The binder covers a patch of loops and adjoining helices on a DUF59 domain-containing protein from a Candidatus Woesearchaeota archaeon. The helical part is rich in leucine and methionine, while the loops mix prolines and other hydrophobic residues with polar and charged ones. The binder is a 121-residue nanobody (VHH), numbered sequentially rather than by an antibody scheme. All structures and binding outcomes here are computed, not measured.

Target sequence: MISKKELIEIFEDVIDPEINIDIWTMGLIYDYKIEKDRVWIKMTFTTPTCPFGPELIEEIKSKVLNKGLEFCDIDITFEPPWKPSEDLKEMLGIVD

Starting binder sequence: QVQLQESGGGLVQAGGSLRLSCAASRSNIIVLGWNWYRQPPGMQRELVATINLLDTANYADSVKGRFTISRDRARNTVYLQMNSLKPEDTGVYYCNALIYDEDEEPSEHYWGQGTQVTVSS

Predicted complex (target, then binder):
Amino acid sequence: MISKKELIEIFEDVIDPEINIDIWTMGLIYDYKIEKDRVWIKMTFTTPTCPFGPELIEEIKSKVLNKGLEFCDIDITFEPPWKPSEDLKEMLGIVD
Amino acid sequence: QVQLQESGGGLVQAGGSLRLSCAASRSNIIVLGWNWYRQPPGMQRELVATINLLDTANYADSVKGRFTISRDRARNTVYLQMNSLKPEDTGVYYCNALIYDEDEEPSEHYWGQGTQVTVSS
């Protein structure tokens, strides 16, 4: 069984190649559930036409399964569409 | 609606230099990343250079050491400095940006109309 901390560390290790910031800090992870032998993840991308979507999904699944889990299910949604958080904007020096 | 406008193309002798620029039409947006593409005559559009939100730049192998991408955050403008130009660099150059605009969610890629670069031998 993977811990919440271990799962978040995986997300922090996966980098969005267009932005060069990890998917956790980006706010791309909307929800997750951890069970004995599986993880379910609800996430988004910065745009519905993200060309790196399949590669990001495969990287997440590989890292989760390498922790010894049997299944990793990923649901992609754009409801709501992604937007940068205020914390992210401040970290990047973006003026409102 | 955001629009991108390239400028700086033209005719130049081999070995010469050009500086392309591309400006976004609004200032109340967040540009998540800038890309330059080119389409040589009779060929498919190809990626030339990228600059991301953290100012990390990447280049196609064919232009490394000759081209430099940069940007001006305050003016929402990206530049491509092209040095030591070769006839093989001839093509239409397009800027592309991934833009978050709160009034036009979700984030989308926007394209300019292109600017012609012609390098004569």

If p.Leu98Tyr is applied to the starting binder, predicted binding goes up. In CDR3, Leu98 rests against target Thr47, whereas tyrosine reaches target Glu18, Ile19 and Thr46 and hydrogen-bonds to Thr46. A ring with a polar tip plausibly suits this mixed surface. Although binder Ser107 loses its backbone hydrogen bond to target Thr47, this candidate becomes the running best.

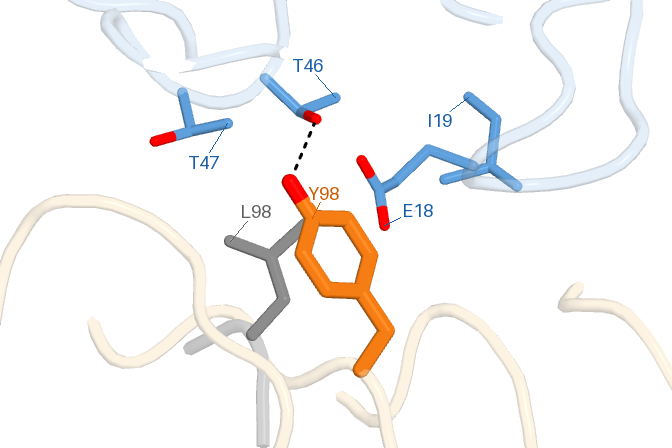
Replacement p.Leu98Tyr, with the old side chain gray, the new one orange, and target Glu18, Ile19, Thr46 and Thr47 blue. Throughout, dashed lines are the polar contacts of just the one model drawn; the text goes by what most predictions agree on, which may be fewer bonds.

After p.Tyr98Ser and p.Pro106Leu, modelled affinity is much lower than that of the running best. Serine keeps none of the tyrosine's contacts, probably because it is too short, and binder position 106 shifts from target Thr47 and Pro48 to Pro81. Neither replacement is kept.

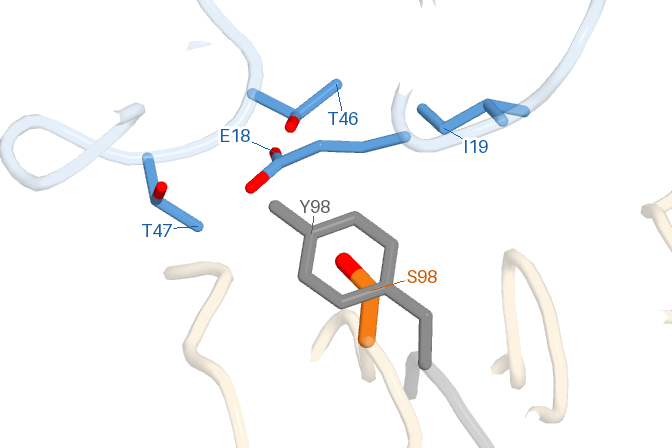
Replacement p.Tyr98Ser beside target Glu18, Ile19, Thr46 and Thr47.

The p.Leu53Val and p.Pro106Leu pair leaves predicted affinity about the same and is not adopted. In CDR2, Val53 retains target Leu88 and Leu92 and trades Met26 for Ile21, while binder Leu106 only grazes target Pro48. Since Leu106 is tolerated here, losing Tyr98 is the likelier cause of the preceding drop.

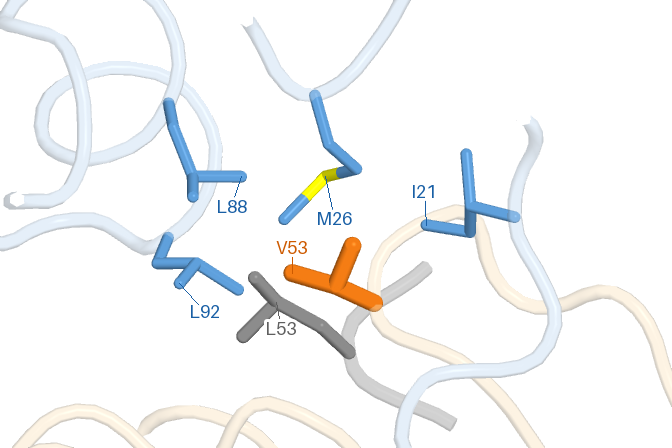
Replacement p.Leu53Val among target Ile21, Met26, Leu88 and Leu92.

If p.Pro106Lys and p.Ser107Met are applied, computed binding goes down. Lysine gives up the proline's contacts with target Thr47 and Pro48. Methionine lies against target Thr46 and Trp82 but cannot reproduce the serine's hydrogen bond to the Thr46 backbone. Either loss may matter, and the running best stands.

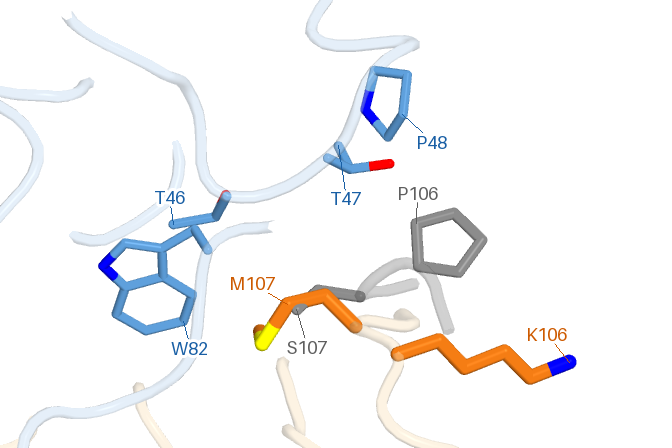
Replacements p.Pro106Lys and p.Ser107Met near target Thr46, Thr47, Pro48 and Trp82.

After p.Tyr100Glu and p.Pro106Val, expected affinity is far lower, and the candidate is dropped. Binder Tyr100 ordinarily covers target Trp82, Lys83 and Pro84, and binder Pro106 meets target Thr47 and Pro48. No reliable complex emerges, so the loss of ring packing is only a possible explanation.

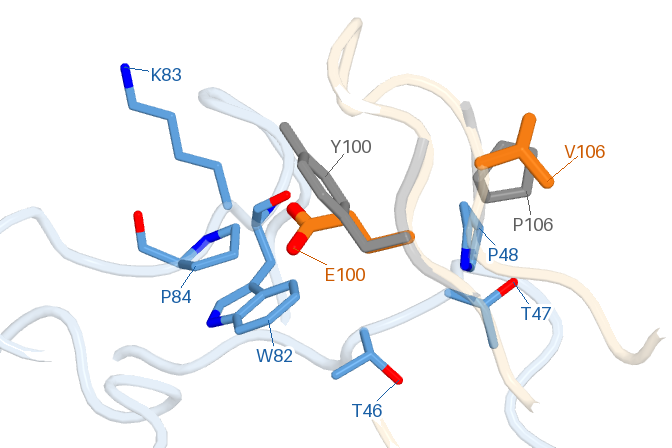
Replacements p.Tyr100Glu and p.Pro106Val, overlaid on the earlier pose, with target Thr47, Pro48, Trp82, Lys83 and Pro84.

The p.Leu54Met and p.His109Asn pair severely compromises predicted affinity. In the running best, which is retained, Leu54 contacts target Ile21 and His109 hydrogen-bonds to target Glu18. The shorter asparagine might miss that carboxylate, but the candidate's placement is too uncertain to tell.

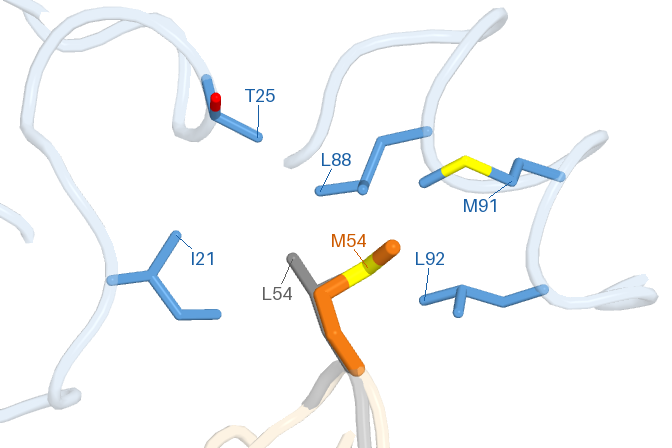
Replacement p.Leu54Met, overlaid on the earlier pose, with target Ile21, Thr25, Leu88, Met91 and Leu92.

If p.Glu105Phe and p.Ser107Pro are applied, modelled binding goes up. Phe105 keeps the glutamate's contact with target Pro81 and adds Pro48, consistent with the tendency of aromatic rings to stack on prolines. Binder Pro107 stays against target Thr46 without the serine's hydrogen bond and may stiffen CDR3. Their contributions cannot be separated, and both join the running best.

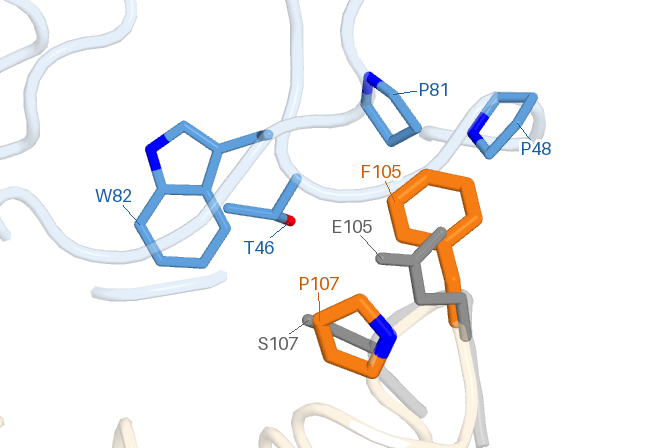
Replacements p.Glu105Phe and p.Ser107Pro beside target Thr46, Pro48, Pro81 and Trp82.

After p.Asn52Val, p.Tyr100Lys and p.Glu102Leu, computed affinity is much lower, with no dependable binding geometry. Valine cannot make the Asn52 hydrogen bond to the backbone of target Asn20, and lysine would replace an aromatic ring with a positive charge near target Lys83. Binder Glu102 has no stable contact to lose. All three are discarded.

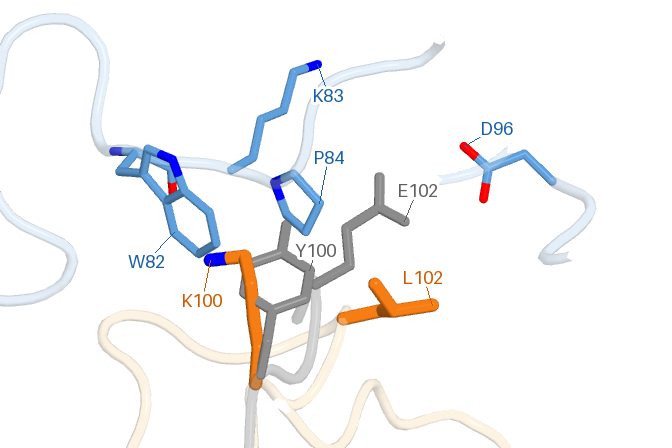
Replacements p.Tyr100Lys and p.Glu102Leu, overlaid on the earlier pose, with target Trp82, Lys83, Pro84 and Asp96.

The p.Leu54Phe replacement spares predicted affinity without raising it, and is not kept. Leucine contacts target Ile21, and phenylalanine extends to Thr25, Leu88, Met91 and Leu92 as well. The contacts do not explain why wider coverage brings no gain.

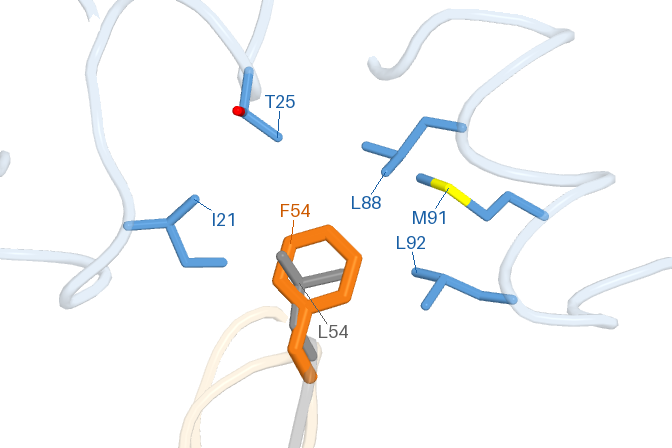
Replacement p.Leu54Phe among target Ile21, Thr25, Leu88, Met91 and Leu92.

If p.Leu54Phe, p.Tyr98Arg and p.Tyr100Leu are applied, expected binding falls steeply, and the running best stands. The candidate cannot be placed reliably. Because Phe54 alone is neutral, suspicion falls on removing the two tyrosines, which cover the target loops around Ile19, Thr46 and Pro84.

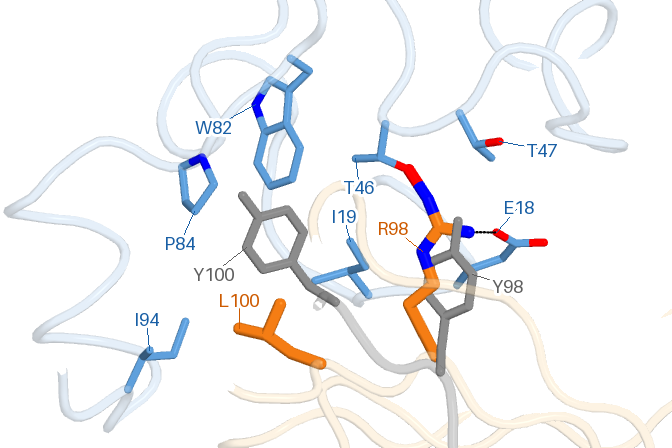
Replacements p.Tyr98Arg and p.Tyr100Leu near target Glu18, Ile19, Thr46, Trp82 and Pro84.

After p.Tyr100Ile, modelled affinity is lower. Isoleucine holds target Pro84 but loses Lys83, and binder Phe105 leaves target Pro48 and Pro81 for Lys83 and Pro84. The tyrosine, which stays, may therefore both cover its own site and help position the neighbouring ring.

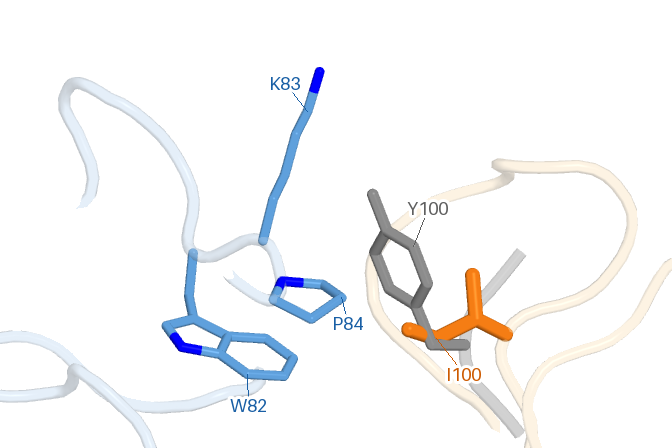
Replacement p.Tyr100Ile beside target Trp82, Lys83 and Pro84.

Together, p.Leu54Arg, p.Tyr98Phe and p.Pro107Gly greatly compromise predicted affinity and are set aside. Arginine would bring charge to hydrophobic target Ile21, phenylalanine lacks the hydroxyl for bonding to target Thr46, and glycine loosens the loop. Without a trustworthy complex, each explanation is conjecture.

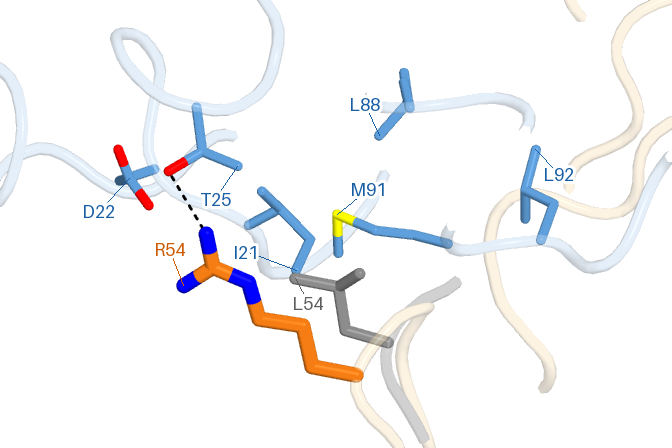
Replacement p.Leu54Arg near target Ile21, Asp22, Thr25, Leu88, Met91 and Leu92.

If p.Asn52Glu, p.Leu53Tyr and p.Tyr98Phe are applied, computed binding drops sharply, and none is retained. The binding mode is unresolved. The replacements could remove hydrogen bonds to target Asn20 and Thr46 and crowd the site where binder Leu53 meets target Met26, Leu88 and Leu92.

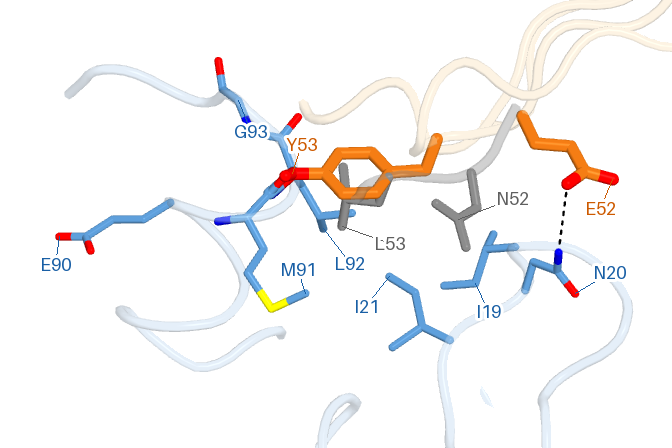
Replacements p.Asn52Glu and p.Leu53Tyr near target Ile19, Asn20, Ile21, Met91 and Leu92.

After p.Ile30Trp, p.Leu54Ile and p.Tyr98Lys, expected affinity is far lower, leaving the running best unchanged. Ile30 in CDR1 normally touches target Ile94, and binder Leu54 touches target Ile21. Loss of binder Tyr98 is again a plausible cause, but no credible placement is available to show what the new side chains do.

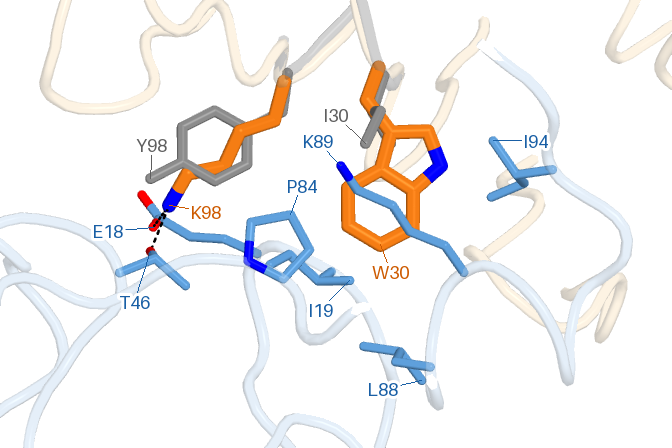
Replacements p.Ile30Trp and p.Tyr98Lys with target Glu18, Ile19, Thr46, Pro84 and Ile94.

The p.Asn52Thr replacement leaves modelled affinity essentially unchanged. Threonine preserves the packing against target Asn20 and Ile21 without the backbone hydrogen bond, suggesting that this bond is dispensable. The running best keeps asparagine.

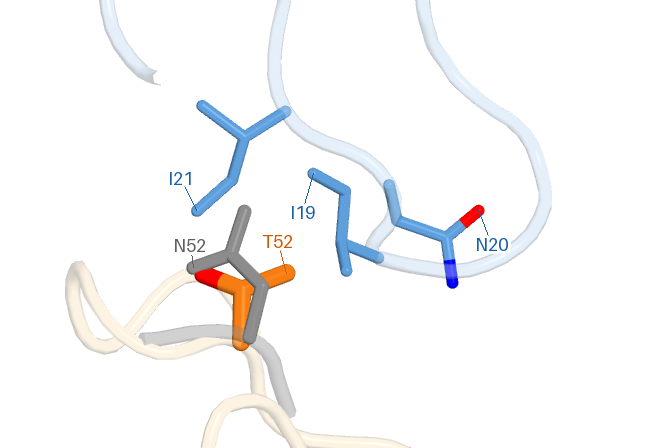
Replacement p.Asn52Thr beside target Ile19, Asn20 and Ile21.

If p.Gly33Leu and p.Glu108Gln are applied, predicted binding goes up, and both are carried forward. In CDR1, leucine reaches target Ile19 and Asn20, where glycine makes no lasting contact. Binder position 108 has no steady partner in either form, although removing its negative charge could contribute alongside the added packing.

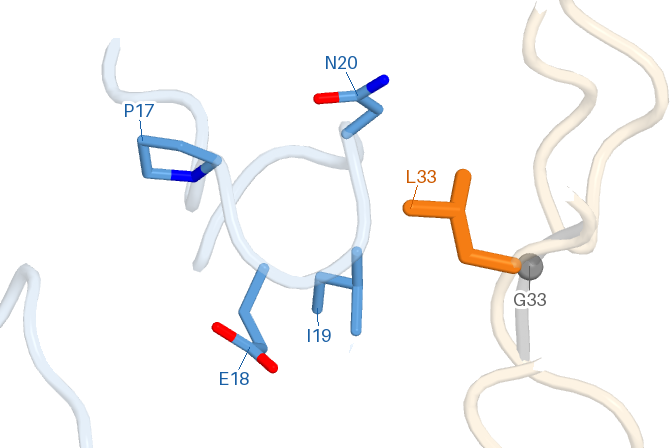
Replacement p.Gly33Leu beside target Pro17, Glu18, Ile19 and Asn20.

After p.Thr50Tyr, p.Asp55Gly and p.Glu104Val, computed affinity is higher, and all three enter the running best. Tyr50 in CDR2 lies against target Asn20, which threonine only brushes and binder Leu33 now releases. Binder Leu53 gains target Leu88, while binder Leu54 loses target Leu92. Positions 55 and 104 make no persistent contact before or after, so any effect of theirs may arise through charge or loop shape.

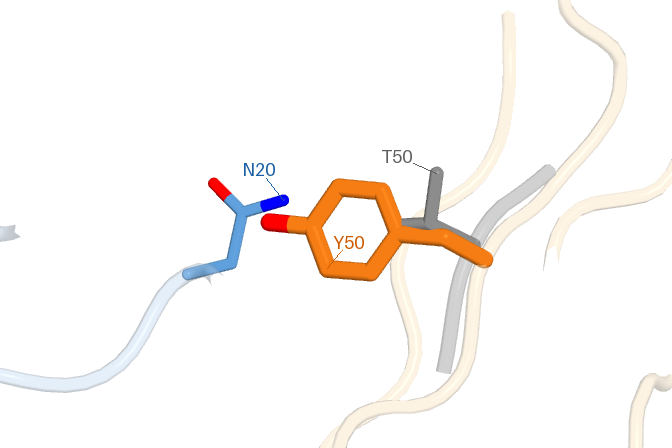
Replacement p.Thr50Tyr beside target Asn20.

The p.Pro107Glu replacement strongly compromises predicted affinity and is rejected. Proline contacts target Thr46 and Trp82, but glutamate keeps only Thr46. Binder Tyr98 also loses its packing against target Thr46, as does binder Leu53 against target Leu88. A flexible, charged residue here appears to unsettle the wider interface.

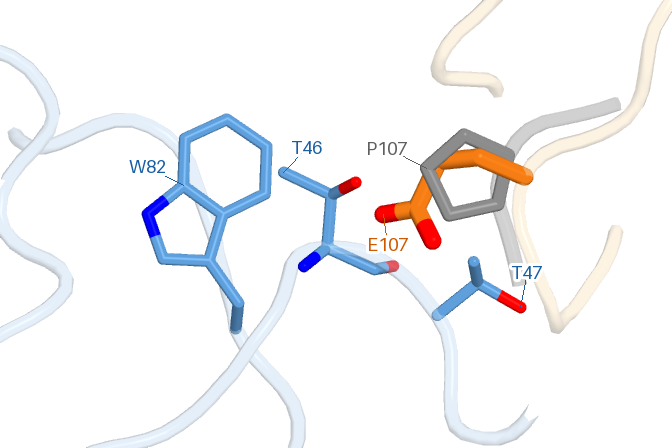
Replacement p.Pro107Glu near target Thr46, Thr47 and Trp82.

The best design overall combines p.Gly33Leu, p.Thr50Tyr, p.Asp55Gly, p.Leu98Tyr, p.Glu104Val, p.Glu105Phe, p.Ser107Pro and p.Glu108Gln. It is predicted to bind far better than the starting binder, through a confidently modelled interface.

Final binder sequence: QVQLQESGGGLVQAGGSLRLSCAASRSNIIVLLWNWYRQPPGMQRELVAYINLLGTANYADSVKGRFTISRDRARNTVYLQMNSLKPEDTGVYYCNAYIYDEDVFPPQHYWGQGTQVTVSS

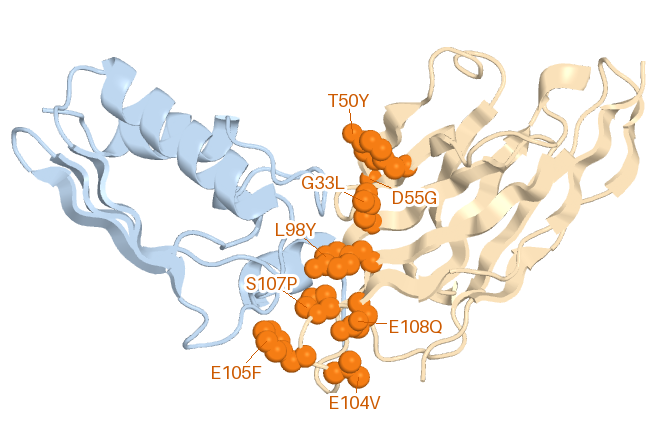
The whole final complex, with the target pale blue, the binder pale orange, and side chains that differ from the start as orange spheres.

The predictions favor a binder whose CDR3 lays rings across the target's loops: Tyr98 against target Glu18, Ile19 and Thr46, with a hydrogen bond to Thr46; Tyr100 against target Lys83 and Pro84; and Phe105 against target Pro48 and Pro81. Binder Pro106 and Pro107 supply compact packing nearby, and His109 offers a polar partner to target Glu18. In CDR1 and CDR2, aliphatic side chains at 30, 32, 33, 53 and 54 cover the hydrophobic surface around target Ile19, Ile21 and the helices, while binder Tyr50 and a small polar residue at 52 meet target Asn20.

The predictions disfavor glutamate at binder position 107 and isoleucine at 100, and extra bulk at 54 earns nothing. Every candidate that gives up Tyr98 fares far worse, though always in company with other replacements. The favored design also sheds four acidic residues, but no candidate isolates that change in charge.